# Fitting a minibinder to a Selaginella RNA ligase family protein

How can a small protein cover an oily, aromatic surface while also satisfying the backbone hydrogen-bonding groups and charges scattered across it? That is the problem posed by this site on a 2'-5' RNA ligase family protein from Selaginella moellendorffii. All structures and outcomes here reflect a prediction model's reading of the interface, and none comes from an experiment.

The target, possibly one domain of the full protein: MPKSFAFALYFDAALENQILELWNVLARRKITSLLIDSGSRPHMRLSVTTADDLELPKLRTTVESFAAQEGPVAISFSAAGGFFTDETSLFLTPAPTIQLLAFHDRFHELLQVMGVESLDVYQPGNWFPHCSVAQELPRNRLADAFAVFQELKLPLTGHICDVGMVELTPFQEYCAFSLDGDMC

The 66-residue starting binder: RRVDIFVRKDERGKPQVAVVFAVDSDPGFRRFIERVIDPAFDLLDEARANPNRDWEPVVPDFTDDQ

Computed backbone of the complex, before any changes:
Amino acid sequence: MPKSFAFALYFDAALENQILELWNVLARRKITSLLIDSGSRPHMRLSVTTADDLELPKLRTTVESFAAQEGPVAISFSAAGGFFTDETSLFLTPAPTIQLLAFHDRFHELLQVMGVESLDVYQPGNWFPHCSVAQELPRNRLADAFAVFQELKLPLTGHICDVGMVELTPFQEYCAFSLDGDMC
Amino acid sequence: RRVDIFVRKDERGKPQVAVVFAVDSDPGFRRFIERVIDPAFDLLDEARANPNRDWEPVVPDFTDDQ
Repeated sequence: MPKSFAFALYFDAALENQILELWNVLARRKITSLLIDSGSRPHMRLSVTTADDLELPKLRTTVESFAAQEGPVAISFSAAGGFFTDETSLFLTPAPTIQLLAFHDRFHELLQVMGVESLDVYQPGNWFPHCSVAQELPRNRLADAFAVFQELKLPLTGHICDVGMVELTPFQEYCAFSLDGDMC
Repeated sequence: RRVDIFVRKDERGKPQVAVVFAVDSDPGFRRFIERVIDPAFDLLDEARANPNRDWEPVVPDFTDDQ
């Protein structure tokens, strides 16, 4: 598998801690602990690319400048869900506000100028924003996992406060920048 | 109605089924398995067999629970 590179969105500390609590509930109930064990951080993927010729120092500078021109983006995780494949995953998904989708569009305009091609499912119009809460979940654990979701009091609200550049598999942050104007 | 089941593509362009629900729905465990989980896997099997078909979202009907 070629290595994947991603641009990730991180949340304010309170929202991040609420999502981490959910990860910990799943671990305590022995449903899954993969996200905790892998050293992941609650995030949403804004874009993923598999290009192997990225000019990372130039990208870093450009993303830093982008972040300096953007402010925190309000987010409300109003629903839960799952992707059903050979490796089922569960997630929280936000209300798809005009502000969130416009932020995604502006970031992809930047990527287009830089010649970075996102995977099709991250392109404008195709993006399904979500924050993972379980990965590689076997089918026979799904009912127990969904029971945990029924205990949640949604929505979970806060702000997107940072944009990061990360390698995937394993998850490893190259850099991250605050969206300008506020500390989270 | 608070549950949507739909086909999309994963990062490799392969079929996957997404399920989205508002958590304040209360379908019960047994009915959730019958009306959501099992049909989602059935839909995945059908989507893999028909990769060029266009798919409409599926909304499970819980009105028979009354």

The binder's second strand runs alongside a target strand, with V17, V19 and F21 making backbone hydrogen bonds to target F84, G82 and A80, respectively. A binder helix covers target F84 and the helical face around L142 and F146. Binder E11, D38 and R48 form salt bridges with target R45, R139 and D86. Each variant is built on, and compared with, the best design so far, called the parent sequence.

## V17I and R48Q

What happens when V17I enlarges a strand residue and R48Q removes a charge from the helix? The variant ranks about level with the parent sequence, which stays in place.

Isoleucine, branched near the backbone like valine, keeps the hydrogen bond to target F84. Glutamine loses the salt bridge to target D86, but binder R12 picks one up, which may compensate.

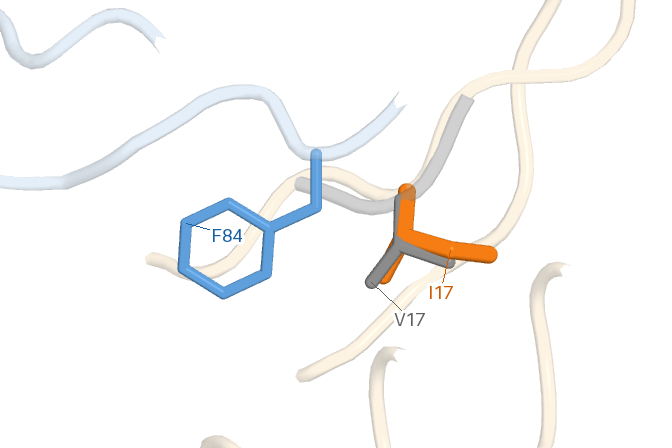
V17I beside target F84, with the old side chain gray, the new one orange and the target's residues blue. Each close-up shows one of several predicted models, with close polar atoms joined by dashes; some don't hold up in repeat predictions, and the text doesn't count them.

## K9F and F41W

How does the design respond to K9F in the first strand and F41W in the helix? Predicted affinity is essentially unchanged, and neither change is kept.

Position 9 only grazes target V121, whether as lysine or phenylalanine. W41 still lies against target F84 and R139 but trades L142 for T85, while binder D38 loses its salt bridge to R139. The larger ring seems to fit with no net gain.

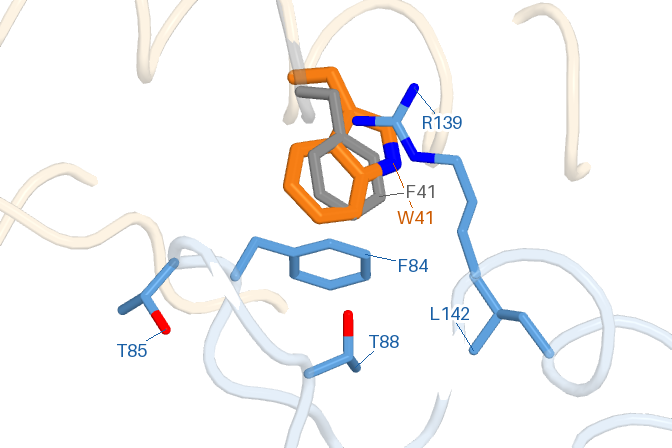
F41W with target F84, T85, T88, R139 and L142.

## F21R and I37V

What follows from F21R at the end of the second strand, paired with I37V in the helix? The modelled interface deteriorates, so the parent sequence stays.

F21 rests against target A80, G81, F146 and F149. Arginine keeps the backbone bond to A80 and adds a hydrogen bond to the backbone of F149, but gives up that nonpolar packing. V37 shifts from target L142 to F84. A charge in an oily patch is a plausible cause, though the shorter valine may contribute.

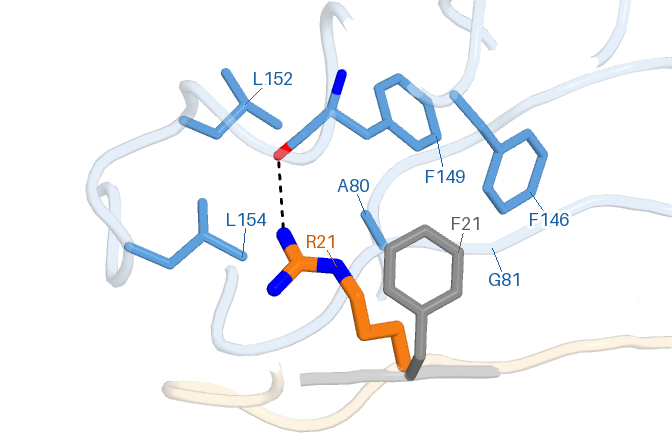
F21R with target A80, G81, F146, F149, L152 and L154.

## V17L and R48K

How do two conservative changes, V17L and R48K, fare together? This variant ranks lower and is set aside.

L17 keeps its backbone bond to target F84 and adds packing there, while K48 preserves the salt bridge to target D86. These contacts do not explain the decline. It may reflect a shift of the helix, since binder I33 and I37 lose touch with target A143 and L142, although other contacts appear.

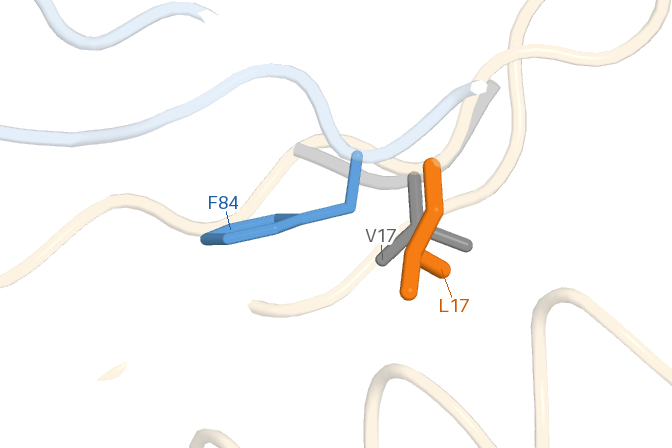
V17L next to target F84.

## Q16M and R48Q

What is the effect of Q16M in the second strand together with R48Q? The modelled interface holds steady, and the parent sequence is unchanged.

Methionine lies against target F83 and T85, as glutamine does. Q48 merely brushes target D86, and the bridge between binder D38 and target R139 also disappears. Either both changes matter little or their effects cancel.

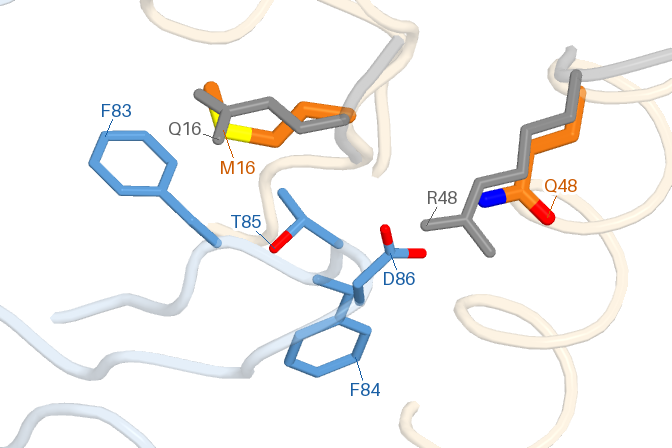
Q16M and R48Q with target F83, F84, T85 and D86.

## F21L and A22L

What do neighboring leucines, F21L and A22L, do where the second strand ends? Predicted binding stays about the same, so neither is adopted here.

L21 loses the ring's packing against target A80 and G81 but retains the backbone bond and still reaches F146 and F149. This suggests the position need not be aromatic. Binder residue 22 hardly meets the target in either form.

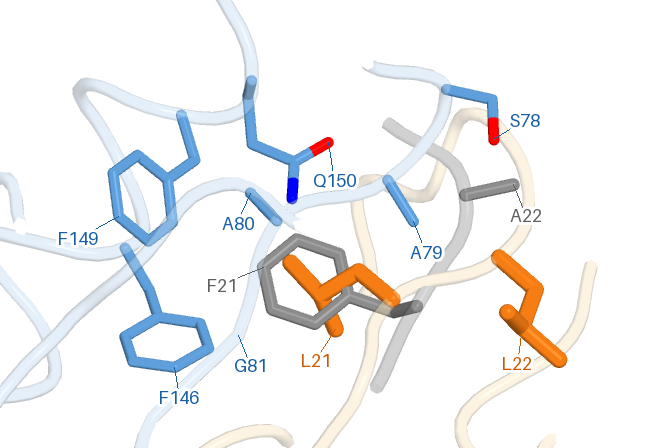
F21L and A22L with target S78, A79, A80, G81, F146, F149 and Q150.

## R8E and E11K

What comes of reversing two charges, with R8E in the first strand and E11K in the following loop? The pair is predicted to diminish binding and is dropped.

E8 still touches target F83. E11, however, pairs with target R45, hydrogen-bonds to Y122 and nestles against L119 and Y122. Lysine loses all of this and puts a positive charge near R45, making repulsion a likely part of the explanation.

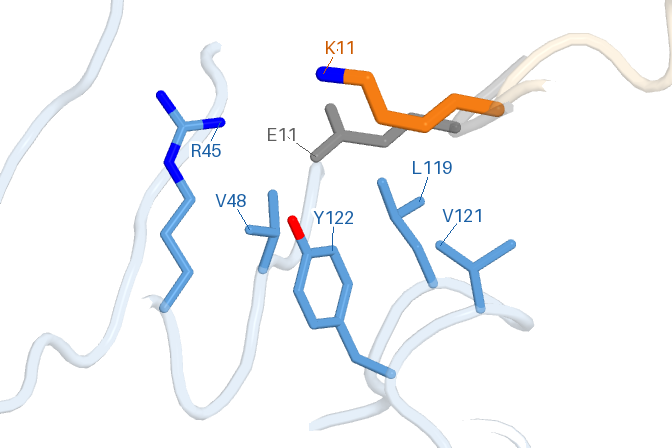
E11K with target R45, V48, L119, V121 and Y122.

## A40R and R48I

How does the design take two helix changes, A40R and R48I? Predicted affinity decreases, and the parent sequence remains.

The small A40 sits against target F84, whereas arginine finds no lasting partner. I48 gives up the bridge to target D86, and binder F21, F29 and F32 each lose some packing. A long, charged side chain at 40 may fit poorly, but this variant cannot separate the changes.

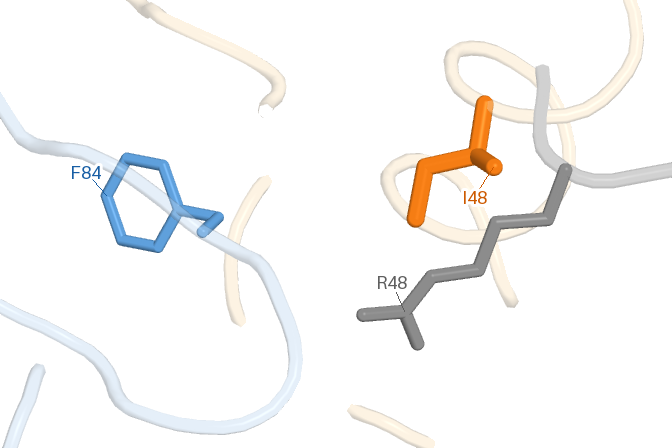
R48I near target F84, with the old binder laid onto the new pose.

## D26G and F29W

What results from D26G in the loop before the helix and F29W near the helix's start? The modelled interface improves, and this variant becomes the parent sequence.

The contacts offer little explanation. Residue 26 has no stable target contact before or after, and W29 keeps target A143 while losing A147. Glycine might let the loop adopt a more favorable shape, but neither change is tested alone.

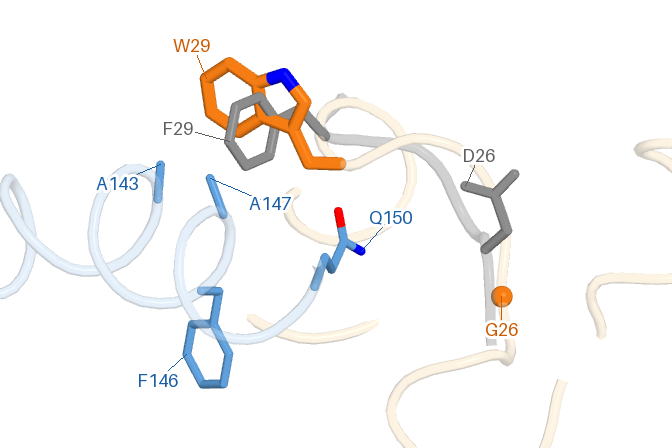
F29W and D26G with target A143, F146, A147 and Q150.

## E11P and F21I

Where do E11P in the loop and F21I in the strand leave the design? It ranks lower than the parent sequence, and both changes are discarded.

Proline touches target V121 but cannot replace glutamate's interactions with R45 and Y122. I21 keeps the backbone bond, yet packs only against target F146, whereas leucine also reaches F149 in the F21L and A22L variant. Either loss could matter.

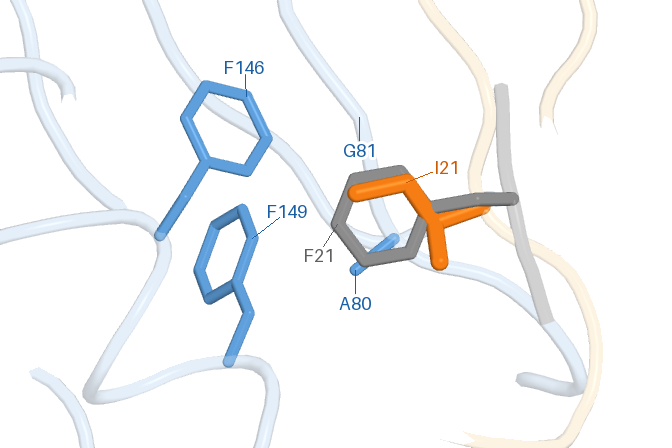
F21I with target A80, G81, F146 and F149.

## Q16N and R48D

What happens with Q16N in the strand and R48D in the helix? Predicted affinity decreases sharply, so the parent sequence stands.

N16 still meets target F83 and T85. D48 loses the bridge to target D86, and binder I37 leaves target L142. Because glutamine at 48 is tolerated, the missing bridge alone seems insufficient. Aspartate may be repelled by D86, and asparagine is generally a poorer strand former than glutamine.

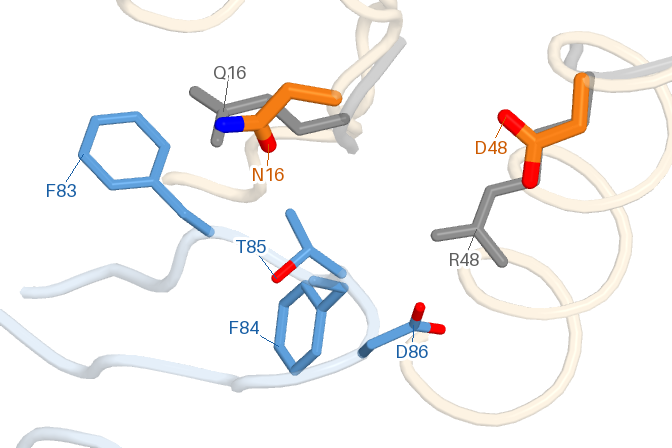
Q16N and R48D with target F83, F84, T85 and D86.

## R8L and V19S

How does the design fare with one change in each of its first strands, R8L and V19S? The modelled interface deteriorates, and the variant is not retained.

L8 keeps target F83 and gains F128. S19 preserves both the backbone bond to target G82 and the contact with F84, but brings a small polar group to a nonpolar spot. That mismatch may explain why binder I33 and I37 lose packing, though R8L is not ruled out.

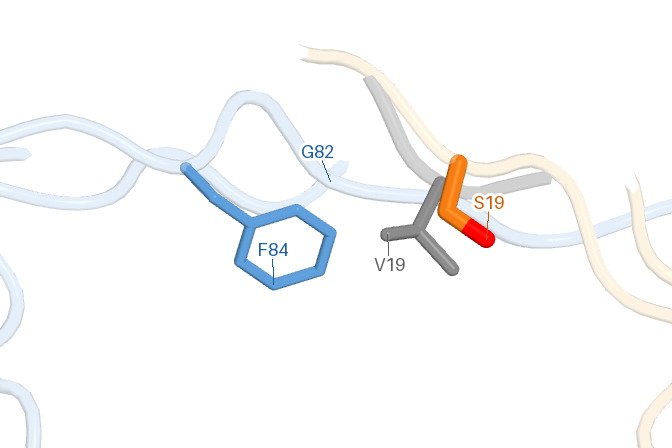
V19S with target G82 and F84.

## F41M and R48I

What do the helix changes F41M and R48I accomplish? The ranking scarcely moves, and the parent sequence carries on.

M41 keeps target F84 but loses R139 and L142, and I48 has no consistent partner. New contacts, including a hydrogen bond from binder W29 to target Q150, may compensate. Since R48I is tolerated here, A40R becomes the likelier culprit in their earlier pairing.

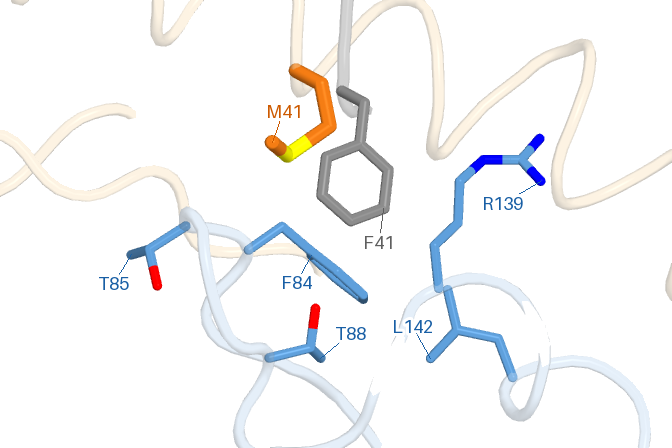
F41M with target F84, T85, T88, R139 and L142.

## F21L and W29F

What happens when F21L is combined with W29F, which restores the original helix residue? Together they are predicted to boost binding, giving a new parent sequence that still carries G26.

L21 again keeps the backbone bond to target A80 and the packing against F146 and F149. Residue 29 moves from target A143 to Q150, making a backbone hydrogen bond there, and binder V19 reaches target F146. F21L brings no gain alongside A22L, so any benefit from it may depend on its surroundings. Tryptophan at 29 appears dispensable.

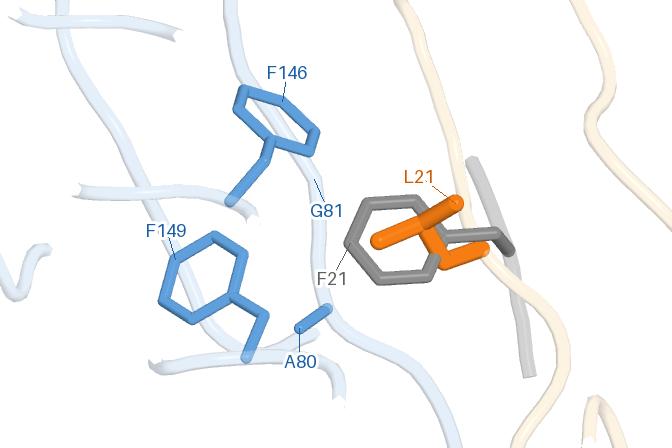
F21L with target A80, G81, F146 and F149.

## Q16M and A40G

What is the outcome of Q16M in the strand with A40G in the helix? The variant ranks higher and takes over as the parent sequence.

In the preceding parent sequence, Q16 packs only against target F83, while M16 also reaches T85. G40 makes only faint contact with target F84. Binder V20 regains target F128 and V23 meets F149, although F29 loses its hydrogen bond to Q150. Methionine's nonpolar chain may suit F83, or glycine may give F84 room. Q16M brings no gain when paired with R48Q, so the credit remains uncertain.

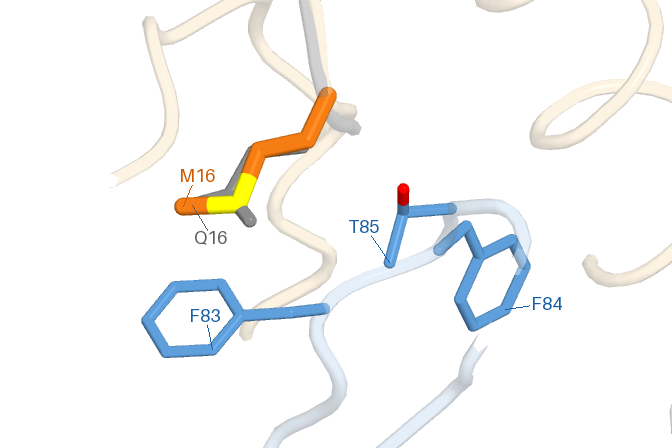
Q16M with target F83, F84 and T85.

## V19I and S25N

How do V19I in the strand and S25N in the following loop affect the design? The modelled interface deteriorates markedly, and neither change is carried forward.

I19 retains valine's contacts with target G82 and F84, and residue 25 only skims target Q150 either way. Nearby, binder D24 and G26 lose their backbone hydrogen bonds to Q150, and F29 slides from Q150 to A143. Asparagine may reshape the loop, or isoleucine's extra bulk may displace it indirectly.

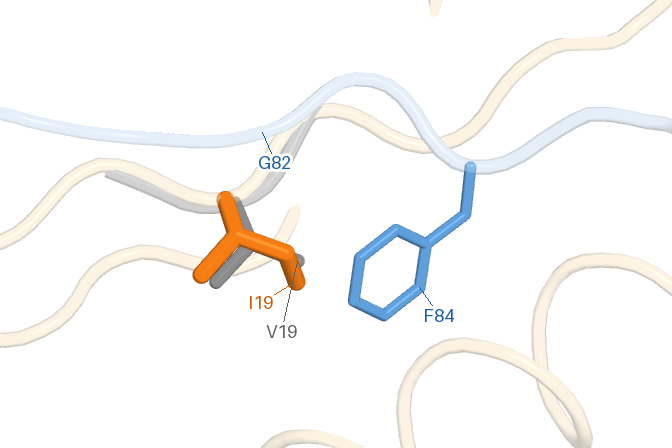
V19I with target G82 and F84.

## The resulting design

The best design overall carries Q16M, F21L, D26G and A40G: RRVDIFVRKDERGKPMVAVVLAVDSGPGFRRFIERVIDPGFDLLDEARANPNRDWEPVVPDFTDDQ

It ranks far higher than the starting binder, and its interface is predicted with confidence. The original strand pairing and salt bridges persist, joined by loop hydrogen bonds to target Q150 and a salt bridge from binder R30 to target D144.

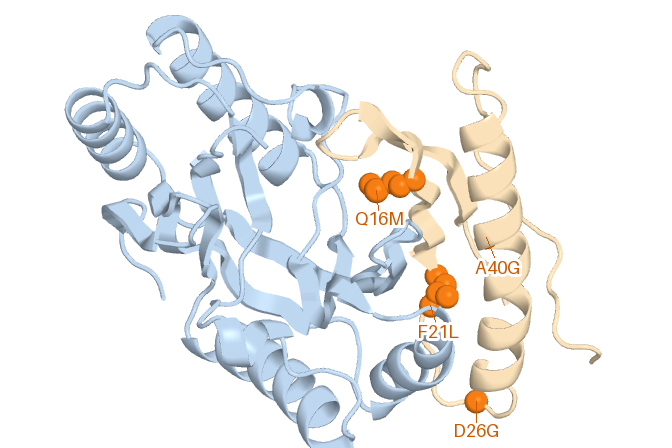
The whole final complex, with the target pale blue, the binder pale orange and side chains that differ from the start as orange spheres.

## What this target wants from a binder

The predictions favor a strand whose positions 17, 19 and 21 pair with the backbone of target F84, G82 and A80. The preferred side chains are nonpolar and closely sized: valine or isoleucine at 17, valine at 19, and leucine or phenylalanine at 21. Binder M16, A18 and V20 cover target F83, F91 and F128, while I33, I37 and F41 supply nonpolar cover for target F146, L142 and F84.

At the edges, the predictions favor glutamate at binder position 11 facing target R45 and Y122, a small residue at 40, and a loop with S25 and G26 that brings its backbone to target Q150. Position 41 accepts several large nonpolar residues, and position 48 can do without its salt bridge.

The lower-ranked variants argue against lysine or proline at 11, leucine at 17, serine or isoleucine at 19, arginine or isoleucine at 21, arginine at 40, and aspartate at 48 near target D86. Each of these is tested alongside a second change, so these cautions are inferences from the modelled pairs.